# Antibody Fv design against a LysR family transcriptional regulator

The target, a LysR family transcriptional regulator from Pseudomonadota (possibly a single domain): MDSLKGMAIFATVVDKGSMAAAAQSLGMTPSAVSQQIRKLESRAQVTLLHRTTRRLTLTEAGEAFYRSCAQMLAIAEEAERRLGEWRDAPVGELRLAAPVGFSGTLITQALKPLLENHRQLRLQLFFQDERIDLVAERIDLAIRVGNLSDSSLVARHLGDWS

The starting antibody Fv: VH: QVQLPESGPRLVKPSETLSLTCSVSGESIDSANYAWTWIRQHPGKGLEWIGNIRALGKTSYSPSLKTRLTISIDTSKNQFYLRLNSATAADTAVYYCARRNAFRAENPDDGPGLDVWGQGTTVTVSS VL: DIVMTQSPLSLPVTPGEPASISCRSSQSLLDSDGNTYLDWYLQKPGQSPQLLIYLVSNRASGVPDRFSGSGSGTYFTLKISRVEAEDVGVYYCMQNDLFLSTFGQGTKVEIK

Predicted starting complex, target first:
């Protein structure tokens, strides 16, 4: 884990072209950035950056290591991007309770477009005629027939049965 | 000694793609230590920075050209390229490639100036 | 974007006399690392530009000591203590940044 942090810091220094610019991007001080890179070099017993040449330059080992570090950052950035896509789409599990009489009829027809448009969404259906404890069973939505007693839940009238 | 000759067609038709090559000799372009830069100079006018390419194909582009501009690299040929789509007469210029240190100065005796330049190649965009 | 403005745009000179060119930036060129990334370039007639001065005041290799640079913040000056015939050409200042660099318009120096 400490190695991964050092690798990310190293790649950022190369990408930004300075310790100071990398530090600003990472919310670190320039001295902390330098210390992390020196830890990485000490642990590997390899010099990655020449600091005694009047300028910051990569050694041959630093060049090779940068390519690996850059790949690691690219994979991490892609992973975060994909998480954002999950957040912006209806995904995950939706738990729905309904009376038994709804099992092959209105619910199936109503939910079909949602599931077709959002393939990553999974639906759990609980069909029973007895009143279910919505909190205990972690039900996100319930369909009920009959008169509703007062509760802290929000309800919407869908229609009347004859 | 590092040299950066530019090459490509001298005449480009309007709406076509302007394509140039910079051939680097004397050092490897597959290094994260340098940025490889394109600059142009319109007739009777001054220098305009176009953009650069760095290790792993990382690029930076002038905002005025960004929507039409691609800079690319072929490390096996030790070359980098300029492509400018939808050329117009306004793209007529002498085009230069140049080398810059990718890193900012560590002390006042060293800096990231454009220290090596190509000889320039003239591109005319006209019917 | 940083705008770089040079003055004068044309500078006729007499050999042996001093010359001065100014460059002004639309915002400070002082970087967070404490350096100021301002370069000067010379383009002699028929030649590619060449680096003359970097980091405001440092002469590039091979540049004669009659060239000097100074300035800070948003205002910079290139001076030639005694102009020689070989100094004719167009001088450019440049704000030097890896991600977006900007040239001044150029100052043409020519013999009267």
């Amino acid at each position: 884990m400490d190695s991964l942090k050092g690798m990310a810091i190293f790649a950022t220094v190369v990408d930004k072209g300075s310790m100071a610019a990398a530090a600003q991007s990472l919310g670190m001080t320039p001295s902390a950035v330098s210390q992390q890179i020196r830890k990485l070099e000490s642990r590997a017993q390899v010099t990655l950056l020449h600091r005694t040449t009047r300028r910051l330059t990569l050694t041959e080992a630093g060049e090779a290591f940068y390519r690996s570090c850059a790949q690691m950052l690219a994979i991490a950035e892609e992973a975060e991007r994909r998480l954002g896509e999950w957040r912006d789409a209806p995904v995950g599990e939706l738990r729905l309770a309904a009376p038994v009489g709804f099992s092959g009829t209105l619910i199936t027809q109503a939910l079909k477009p949602l599931l077709e448009n959002h393939r990553q969404l999974r639906l759990q259906l609980f069909f029973q005629d007895e009143r279910i404890d919505l909190v205990a069973e972690r039900i996100d939505l319930a369909i009920r027939v009959g008169n509703l007693s007062d509760s802290s839940l929000v309800a919407r009238h869908l229609g009347d049965w004859s | 000694q590092v040299q950066l000759p530019e090459s490509g067609p001298r005449l480009v038709k309007p709406s076509e793609t302007l394509s140039l090559t910079c051939s680097v000799s004397g050092e490897s372009i597959d290094s994260a230590n340098y940025a490889w830069t394109w600059i142009r100079q319109h007739p009777g006018k001054g220098l305009e920075w176009i953009g650069n390419i760095r290790a792993l194909g990382k690029t930076s582009y002038s905002p005025s050209l960004k929507t039409r501009l691609t800079i690319s690299i072929d490390t096996s040929k030790n070359q980098f390229y300029l492509r400018l789509n939808s050329a117009t007469a306004a793209d007529t210029a002498v085009y230069y490639c140049a080398r810059r240190n990718a890193f900012r100065a560590e002390n006042p005796d060293d800096g990231p100036g454009l220290d090596v330049w190509g000889q320039g190649t003239t591109v005319t965009v006209s019917s | 974007d940083i705008v770089m403005t040079q003055s004068p745009l044309s500078l006729p000179v007499t050999p042996g006399e001093p010359a001065s060119i100014s460059c002004r930036s639309s915002q400070s060129l002082l970087d967070s690392d404490g350096n100021t990334y301002l370069d000067w370039y010379l383009q002699k007639p028929g030649q590619s530009p060449q680096l003359l001065i970097y980091l405001v005041s440092n002469r590039a290799s091979g540049v004669p000591d009659r060239f000097s640079g100074s300035g800070s913040g948003t205002y910079f000056t290139l001076k030639i203590s005694r102009v020689e015939a070989e100094d004719v050409g167009v001088y450019y200042c440049m704000q030097n940044d890896l991600f977006l660099s900007t040239f001044g318009q150029g100052t043409k120096v020519e013999i009267k």

The site spans target helices around Val14 and Glu63–Arg67, loops at Gly17–Ser18 and Arg54–Arg55, and the Leu56–Leu58 strand. The heavy chain's CDR-H1 lies against Glu63 and the strand, CDR-H2 reaches Asp15 and Tyr66, and CDR-H3 covers Val14 and the loops. Numbering is sequential along each chain.

All structures and binding changes here are computational predictions, with no laboratory measurement. Each candidate is built on and compared with the working design, the best so far.

## 1. Heavy-chain alanine 32 to proline

Ala32, in CDR-H1, rests against target Tyr66 and hydrogen-bonds through its backbone to Glu63. The mutation is predicted to be severely deleterious, and no reliable complex emerges. Proline lacks a backbone NH and restricts the loop, so it probably cannot preserve that bond.

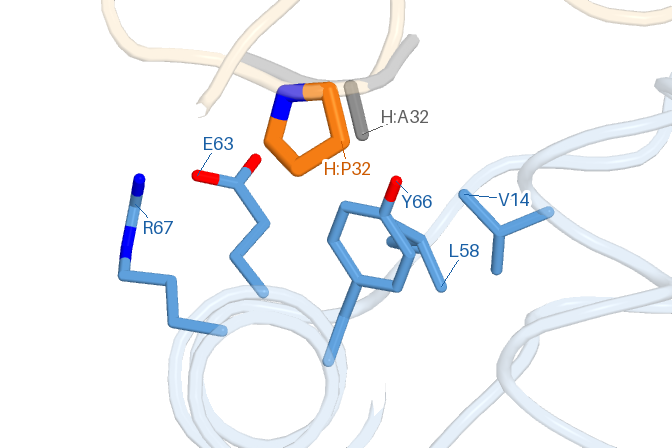
Heavy-chain alanine 32 to proline near target Glu63 and Tyr66, with the old side chain gray, the new one orange and target residues blue. These views use one predicted model apiece and draw its polar contacts as dashes; some don't hold up in repeat predictions, and the text doesn't count them.

## 2. Heavy-chain alanine 32 to isoleucine and tyrosine 34 to phenylalanine

Alongside Ala32's contacts with target Glu63 and Tyr66, Tyr34 hydrogen-bonds to target Arg55. The pair is predicted to be neutral, so it is not retained. Ile32 keeps the backbone bond and extends its packing to target Leu58 and Arg67, while heavy-chain Arg54 gains a bond to the Val14 backbone. Phe34, lacking a hydroxyl, loses Arg55. The gains and the loss may cancel.

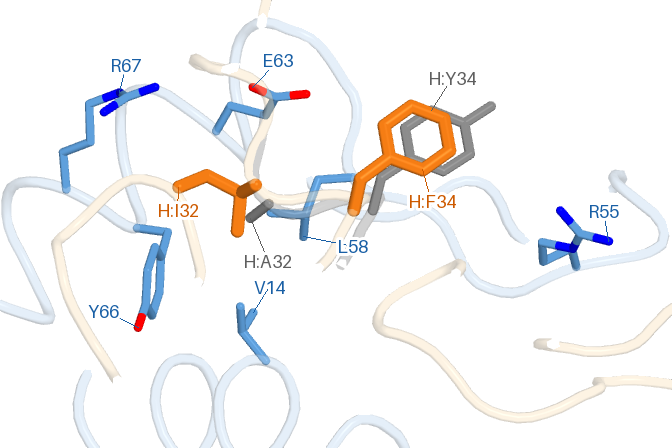
Heavy-chain alanine 32 to isoleucine and tyrosine 34 to phenylalanine, with target Arg55, Glu63 and Tyr66.

## 3. Heavy-chain glutamate 106 to leucine and aspartate 110 to glutamine

In CDR-H3, Glu106 lies against target Arg55 and Leu56, while Asp110 touches target Arg54 and forms a salt bridge with Arg55. The candidate ranks about level and is set aside. Leu106 additionally reaches target Arg51, and Gln110 bonds to the backbone of target Arg54 and Arg55. These contacts may offset the lost salt bridge, along with losses at heavy-chain Tyr34 and Leu56.

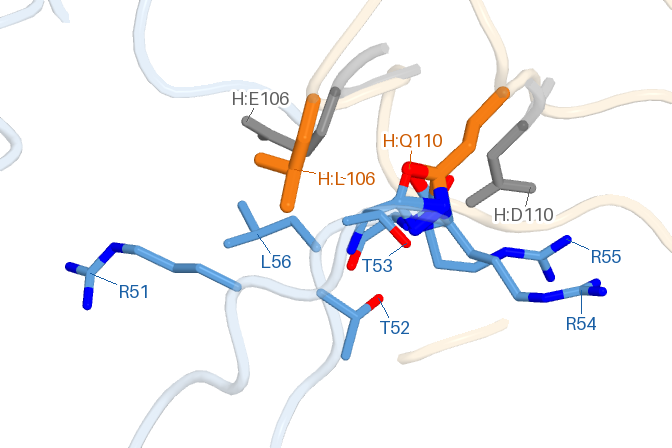
Heavy-chain glutamate 106 to leucine and aspartate 110 to glutamine, beside target Arg51–Leu56.

## 4. Heavy-chain tyrosine 34 to serine and phenylalanine 103 to tyrosine

Tyr34 bonds to target Arg55, and Phe103 sits in a largely nonpolar patch of target Val14, Gly17, Leu56 and Leu58. The modelled interaction gets much weaker, with no dependable binding geometry. A hydroxyl may suit that patch poorly, or losing the ring at 34 may unsettle CDR-H1; the effects cannot be separated.

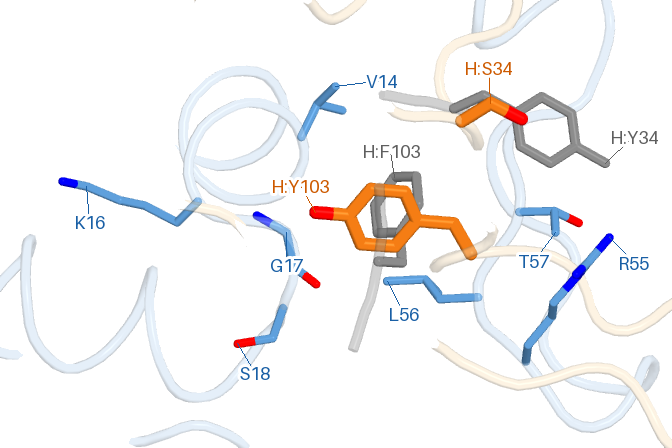
Heavy-chain tyrosine 34 to serine and phenylalanine 103 to tyrosine, overlaid on the working design's pose near target Val14, Arg55 and Leu56.

## 5. Heavy-chain asparagine 101 to valine and aspartate 109 to glutamate

Asn101 touches and hydrogen-bonds to target Arg55, whereas Asp109 only grazes target Arg54. Predicted binding hardly changes, and the starting sequence remains the working design. Val101 still touches Arg55 without the bond, and Glu109 stays peripheral, suggesting that the bond is dispensable.

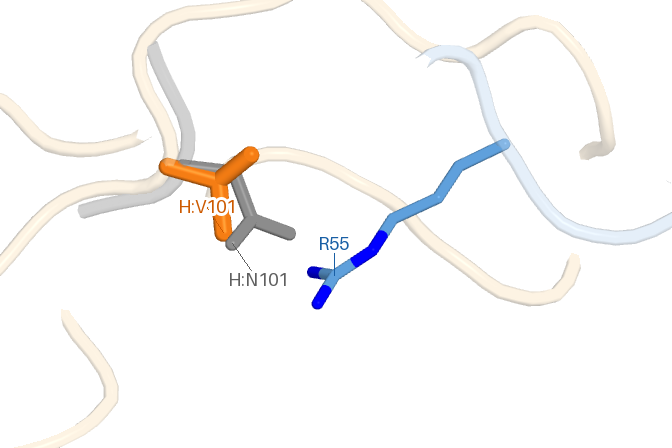
Heavy-chain asparagine 101 to valine, beside target Arg55.

## 6. Heavy-chain glycine 111 to aspartate

Gly111, in CDR-H3, has no consistent contact with the target. The mutation is predicted to improve binding and enters the working design. Asp111 only brushes target Arg55, so direct contacts explain little. Negative charge near the arginine-rich target loop may help, as may reduced flexibility in CDR-H3.

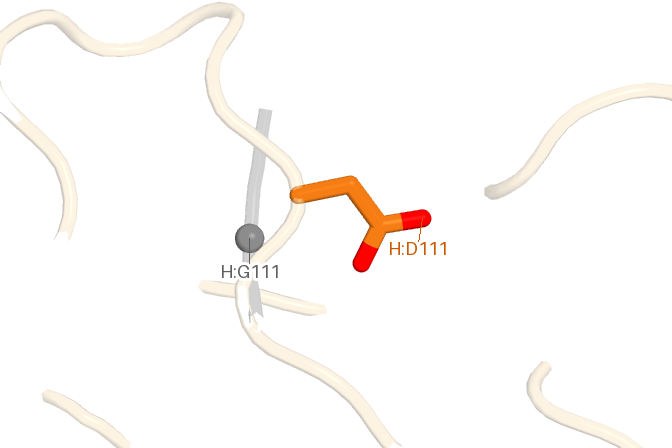
Heavy-chain glycine 111 to aspartate, with no target residue close enough to draw.

## 7. Heavy-chain asparagine 33 to histidine

Asn33 nestles against target Thr57 and Leu58, hydrogen-bonding to the Leu58 backbone and to Glu63. This candidate ranks far lower, and its placement on the target is uncertain. A small amide can donate and accept hydrogen bonds together, and the bulkier ring probably cannot match its geometry.

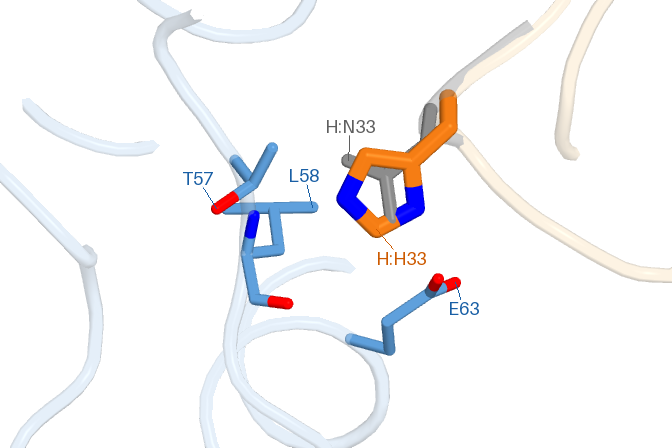
Heavy-chain asparagine 33 to histidine, with target Thr57, Leu58 and Glu63.

## 8. Heavy-chain alanine 32 to tyrosine and aspartate 110 to threonine

Ala32 contacts target Glu63 and Tyr66, while Asp110 now touches target Arg55 and bonds to its backbone. The pair is predicted to impair binding and is dropped. Tyr32 keeps the Glu63 bond, adding packing on target Leu58 and a bond to Arg67. Thr110 bonds to the target Arg54 backbone instead, and heavy-chain Arg54 reaches Val14. These contacts do not explain the decline, and either mutation could be responsible.

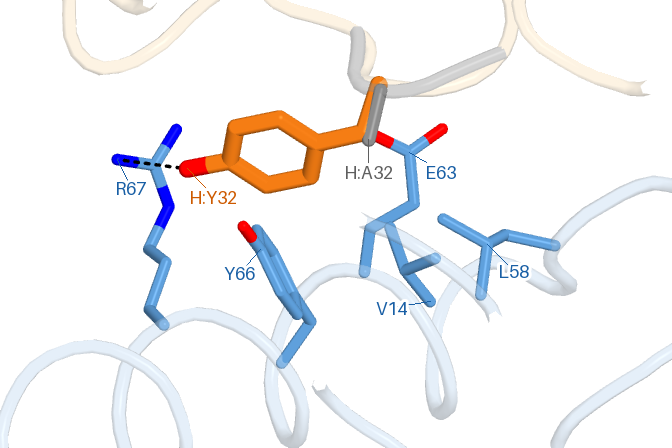
Heavy-chain alanine 32 to tyrosine, with target Leu58, Glu63, Tyr66 and Arg67.

## 9. Heavy-chain asparagine 101 to glutamine

In the working design, Asn101 simply leans on target Arg55. Lengthening it is predicted to be neutral, so asparagine stays. Gln101 makes only marginal contact with Arg55, which, as with valine, suggests a tolerant position.

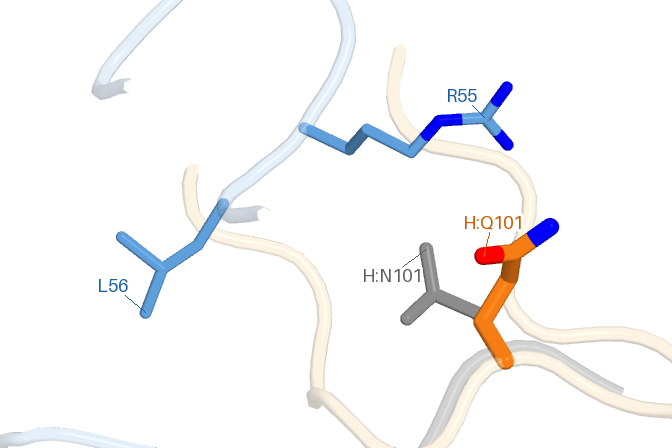
Heavy-chain asparagine 101 to glutamine, near target Arg55 and Leu56.

## 10. Heavy-chain phenylalanine 103 to histidine

Phe103 covers target Val14, Gly17, Leu56 and Leu58. With histidine, the modelled interaction becomes far weaker and no convincing pose is found. This lone mutation suggests that a ring is not enough: a polar one probably pays to shed water without finding suitable partners in the patch.

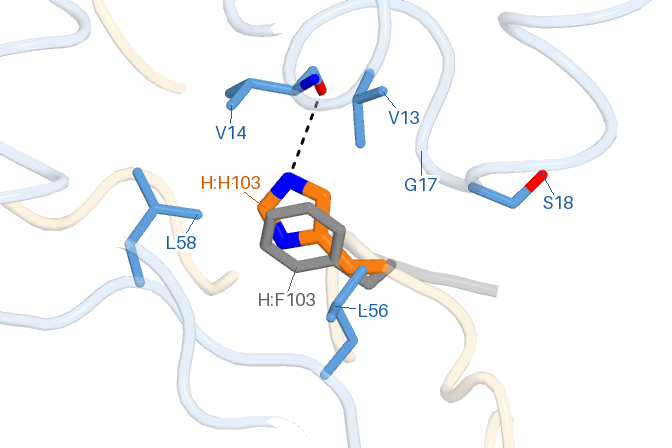
Heavy-chain phenylalanine 103 to histidine, among target Val14, Gly17, Leu56 and Leu58.

## 11. Heavy-chain alanine 55 to leucine and light-chain phenylalanine 99 to methionine

Ala55, in CDR-H2, skims target Tyr66, and Phe99, in CDR-L3, rests on target Lys16. Together the mutations are predicted to be strongly deleterious, leaving the complex poorly defined. Leucine may crowd the target helix, or methionine may support Lys16 less well than a flat ring; neither is tested alone.

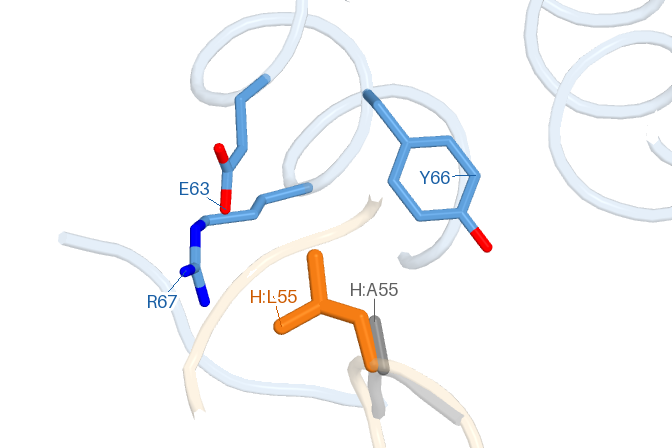
Heavy-chain alanine 55 to leucine, near target Glu63, Tyr66 and Arg67.

## 12. Heavy-chain alanine 102 to glutamine and phenylalanine 103 to asparagine

Ala102 lightly touches target Gly17, next to Phe103 in its nonpolar patch. The candidate ranks much lower and yields no trustworthy pose. A polar residue at 103 is again a plausible cause, though the larger Gln102 could contribute.

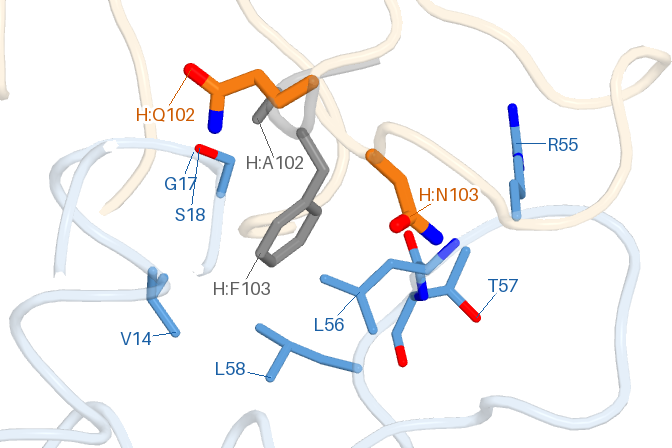
Heavy-chain alanine 102 to glutamine and phenylalanine 103 to asparagine, overlaid on the working design's pose near target Val14, Gly17 and Leu56.

## 13. Heavy-chain serine 31 to threonine and phenylalanine 103 to isoleucine

Ser31 hydrogen-bonds to target Glu63, and Phe103 spans the patch from Val14 to Leu58. The modelled interaction gets stronger, and both mutations join Asp111 in the working design.

Thr31 keeps the bond, while Ile103 contacts just target Val14 and Leu56. Heavy-chain Arg54 gains a bond to the Val14 backbone, Ala105 meets target Arg55, and Glu106 reaches Met19, although Asp110 loses Arg55. A smaller nonpolar side chain may let CDR-H3 settle differently, but Thr31 could share the credit.

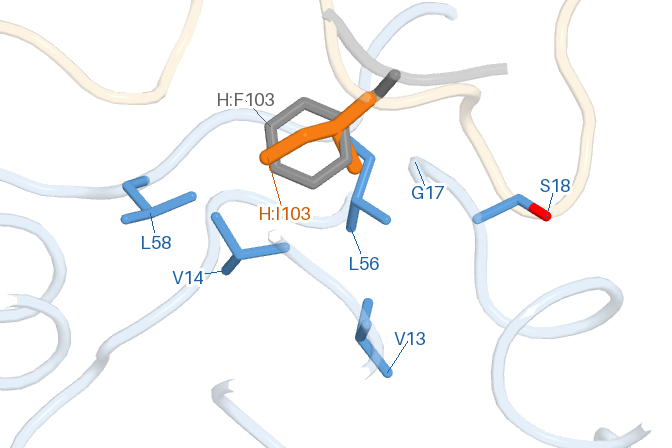
Heavy-chain phenylalanine 103 to isoleucine, among target Val14, Gly17, Leu56 and Leu58.

## 14. Heavy-chain asparagine 107 to serine and aspartate 110 to serine

At this stage Asn107 grazes target Thr53, and Asp110 lies against target Arg54. The pair is predicted to improve binding greatly and is carried forward.

Ser107 packs against Thr53 and bonds to its backbone. Backbone-to-backbone bonds form between Ser110 and Thr53 and between Asp111 and target Arg54, and heavy-chain Arg104 gains a bond to target Ser18. The small side chains probably let the two loops lie closer together, though their separate contributions are unknown.

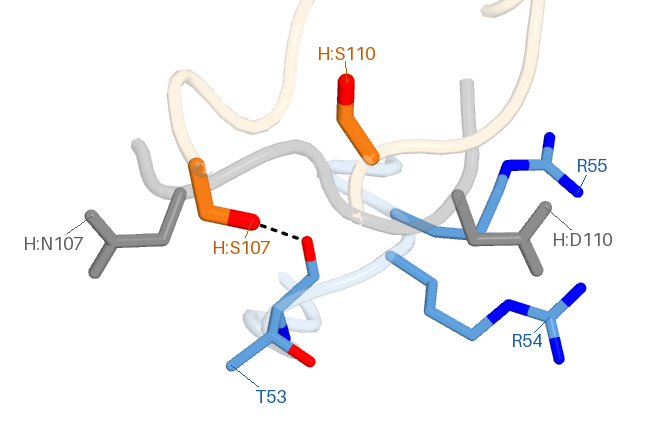
Heavy-chain asparagine 107 to serine and aspartate 110 to serine, beside target Thr53, Arg54 and Arg55.

## 15. Heavy-chain arginine 104 to methionine

Arg104 pairs its backbone with that of target Gly17, and both touches and hydrogen-bonds to Ser18. Methionine is predicted to impair binding sharply, so arginine stays.

Met104 retains the backbone bond and packing but loses the Ser18 bond. Heavy-chain Asp111 loses its packing on target Arg54 and Arg55 and its salt bridge to the latter, while heavy-chain Arg99 comes near the like-charged Arg55. A new salt bridge from heavy-chain Asp115 to Arg55 and a light-chain Asp33 contact with Ala20 apparently do not compensate. Arg104 may therefore hold the wider loop in position.

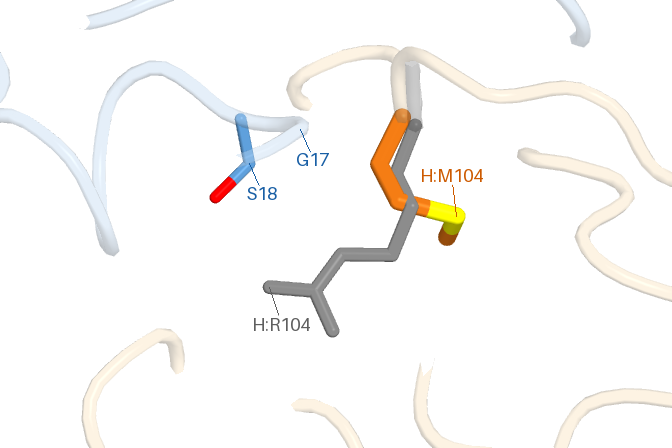
Heavy-chain arginine 104 to methionine, beside target Gly17 and Ser18.

## The final design

Candidate 14 is the best overall: VH: QVQLPESGPRLVKPSETLSLTCSVSGESIDTANYAWTWIRQHPGKGLEWIGNIRALGKTSYSPSLKTRLTISIDTSKNQFYLRLNSATAADTAVYYCARRNAIRAESPDSDPGLDVWGQGTTVTVSS VL: DIVMTQSPLSLPVTPGEPASISCRSSQSLLDSDGNTYLDWYLQKPGQSPQLLIYLVSNRASGVPDRFSGSGSGTYFTLKISRVEAEDVGVYYCMQNDLFLSTFGQGTKVEIK

It carries heavy-chain Thr31, Ile103, Ser107, Ser110 and Asp111, ranks far higher than the start, and has a confidently predicted interface.

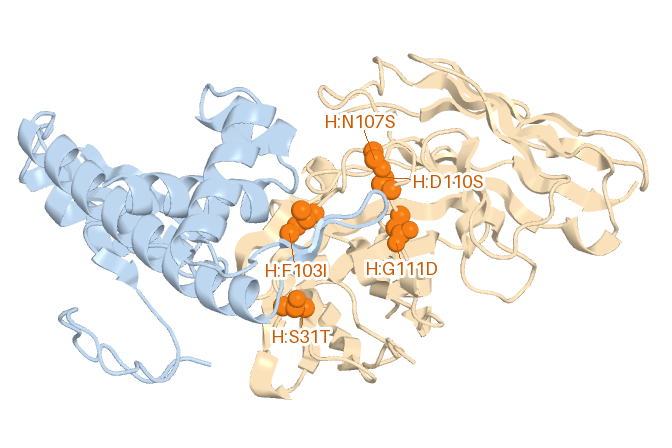
The final complex, with the target pale blue, the binder pale orange and side chains that differ from the start as orange spheres.

## What this target wants from a binder

Around target Glu63, the predictions favor a hydroxyl at heavy-chain 31, a free backbone NH at 32, and asparagine at 33 to bridge to the Leu58 backbone. Heavy-chain Asp30 and Lys58, never varied, form salt bridges with target Arg67 and Asp15.

The target's Val14–Leu56 patch appears to need a nonpolar side chain at heavy-chain 103, with arginine at 104 engaging Gly17 and Ser18. Along target Thr53–Arg55, the predictions favor small serines at heavy-chain 107 and 110, backbone hydrogen bonding, and aspartate at 111, which finally forms salt bridges with both arginines. Heavy-chain 101 looks tolerant.

The predictions argue against heavy-chain proline at 32, histidine at 33, methionine at 104 and polar groups at 103. Extra contacts alone do not guarantee stronger modelled binding.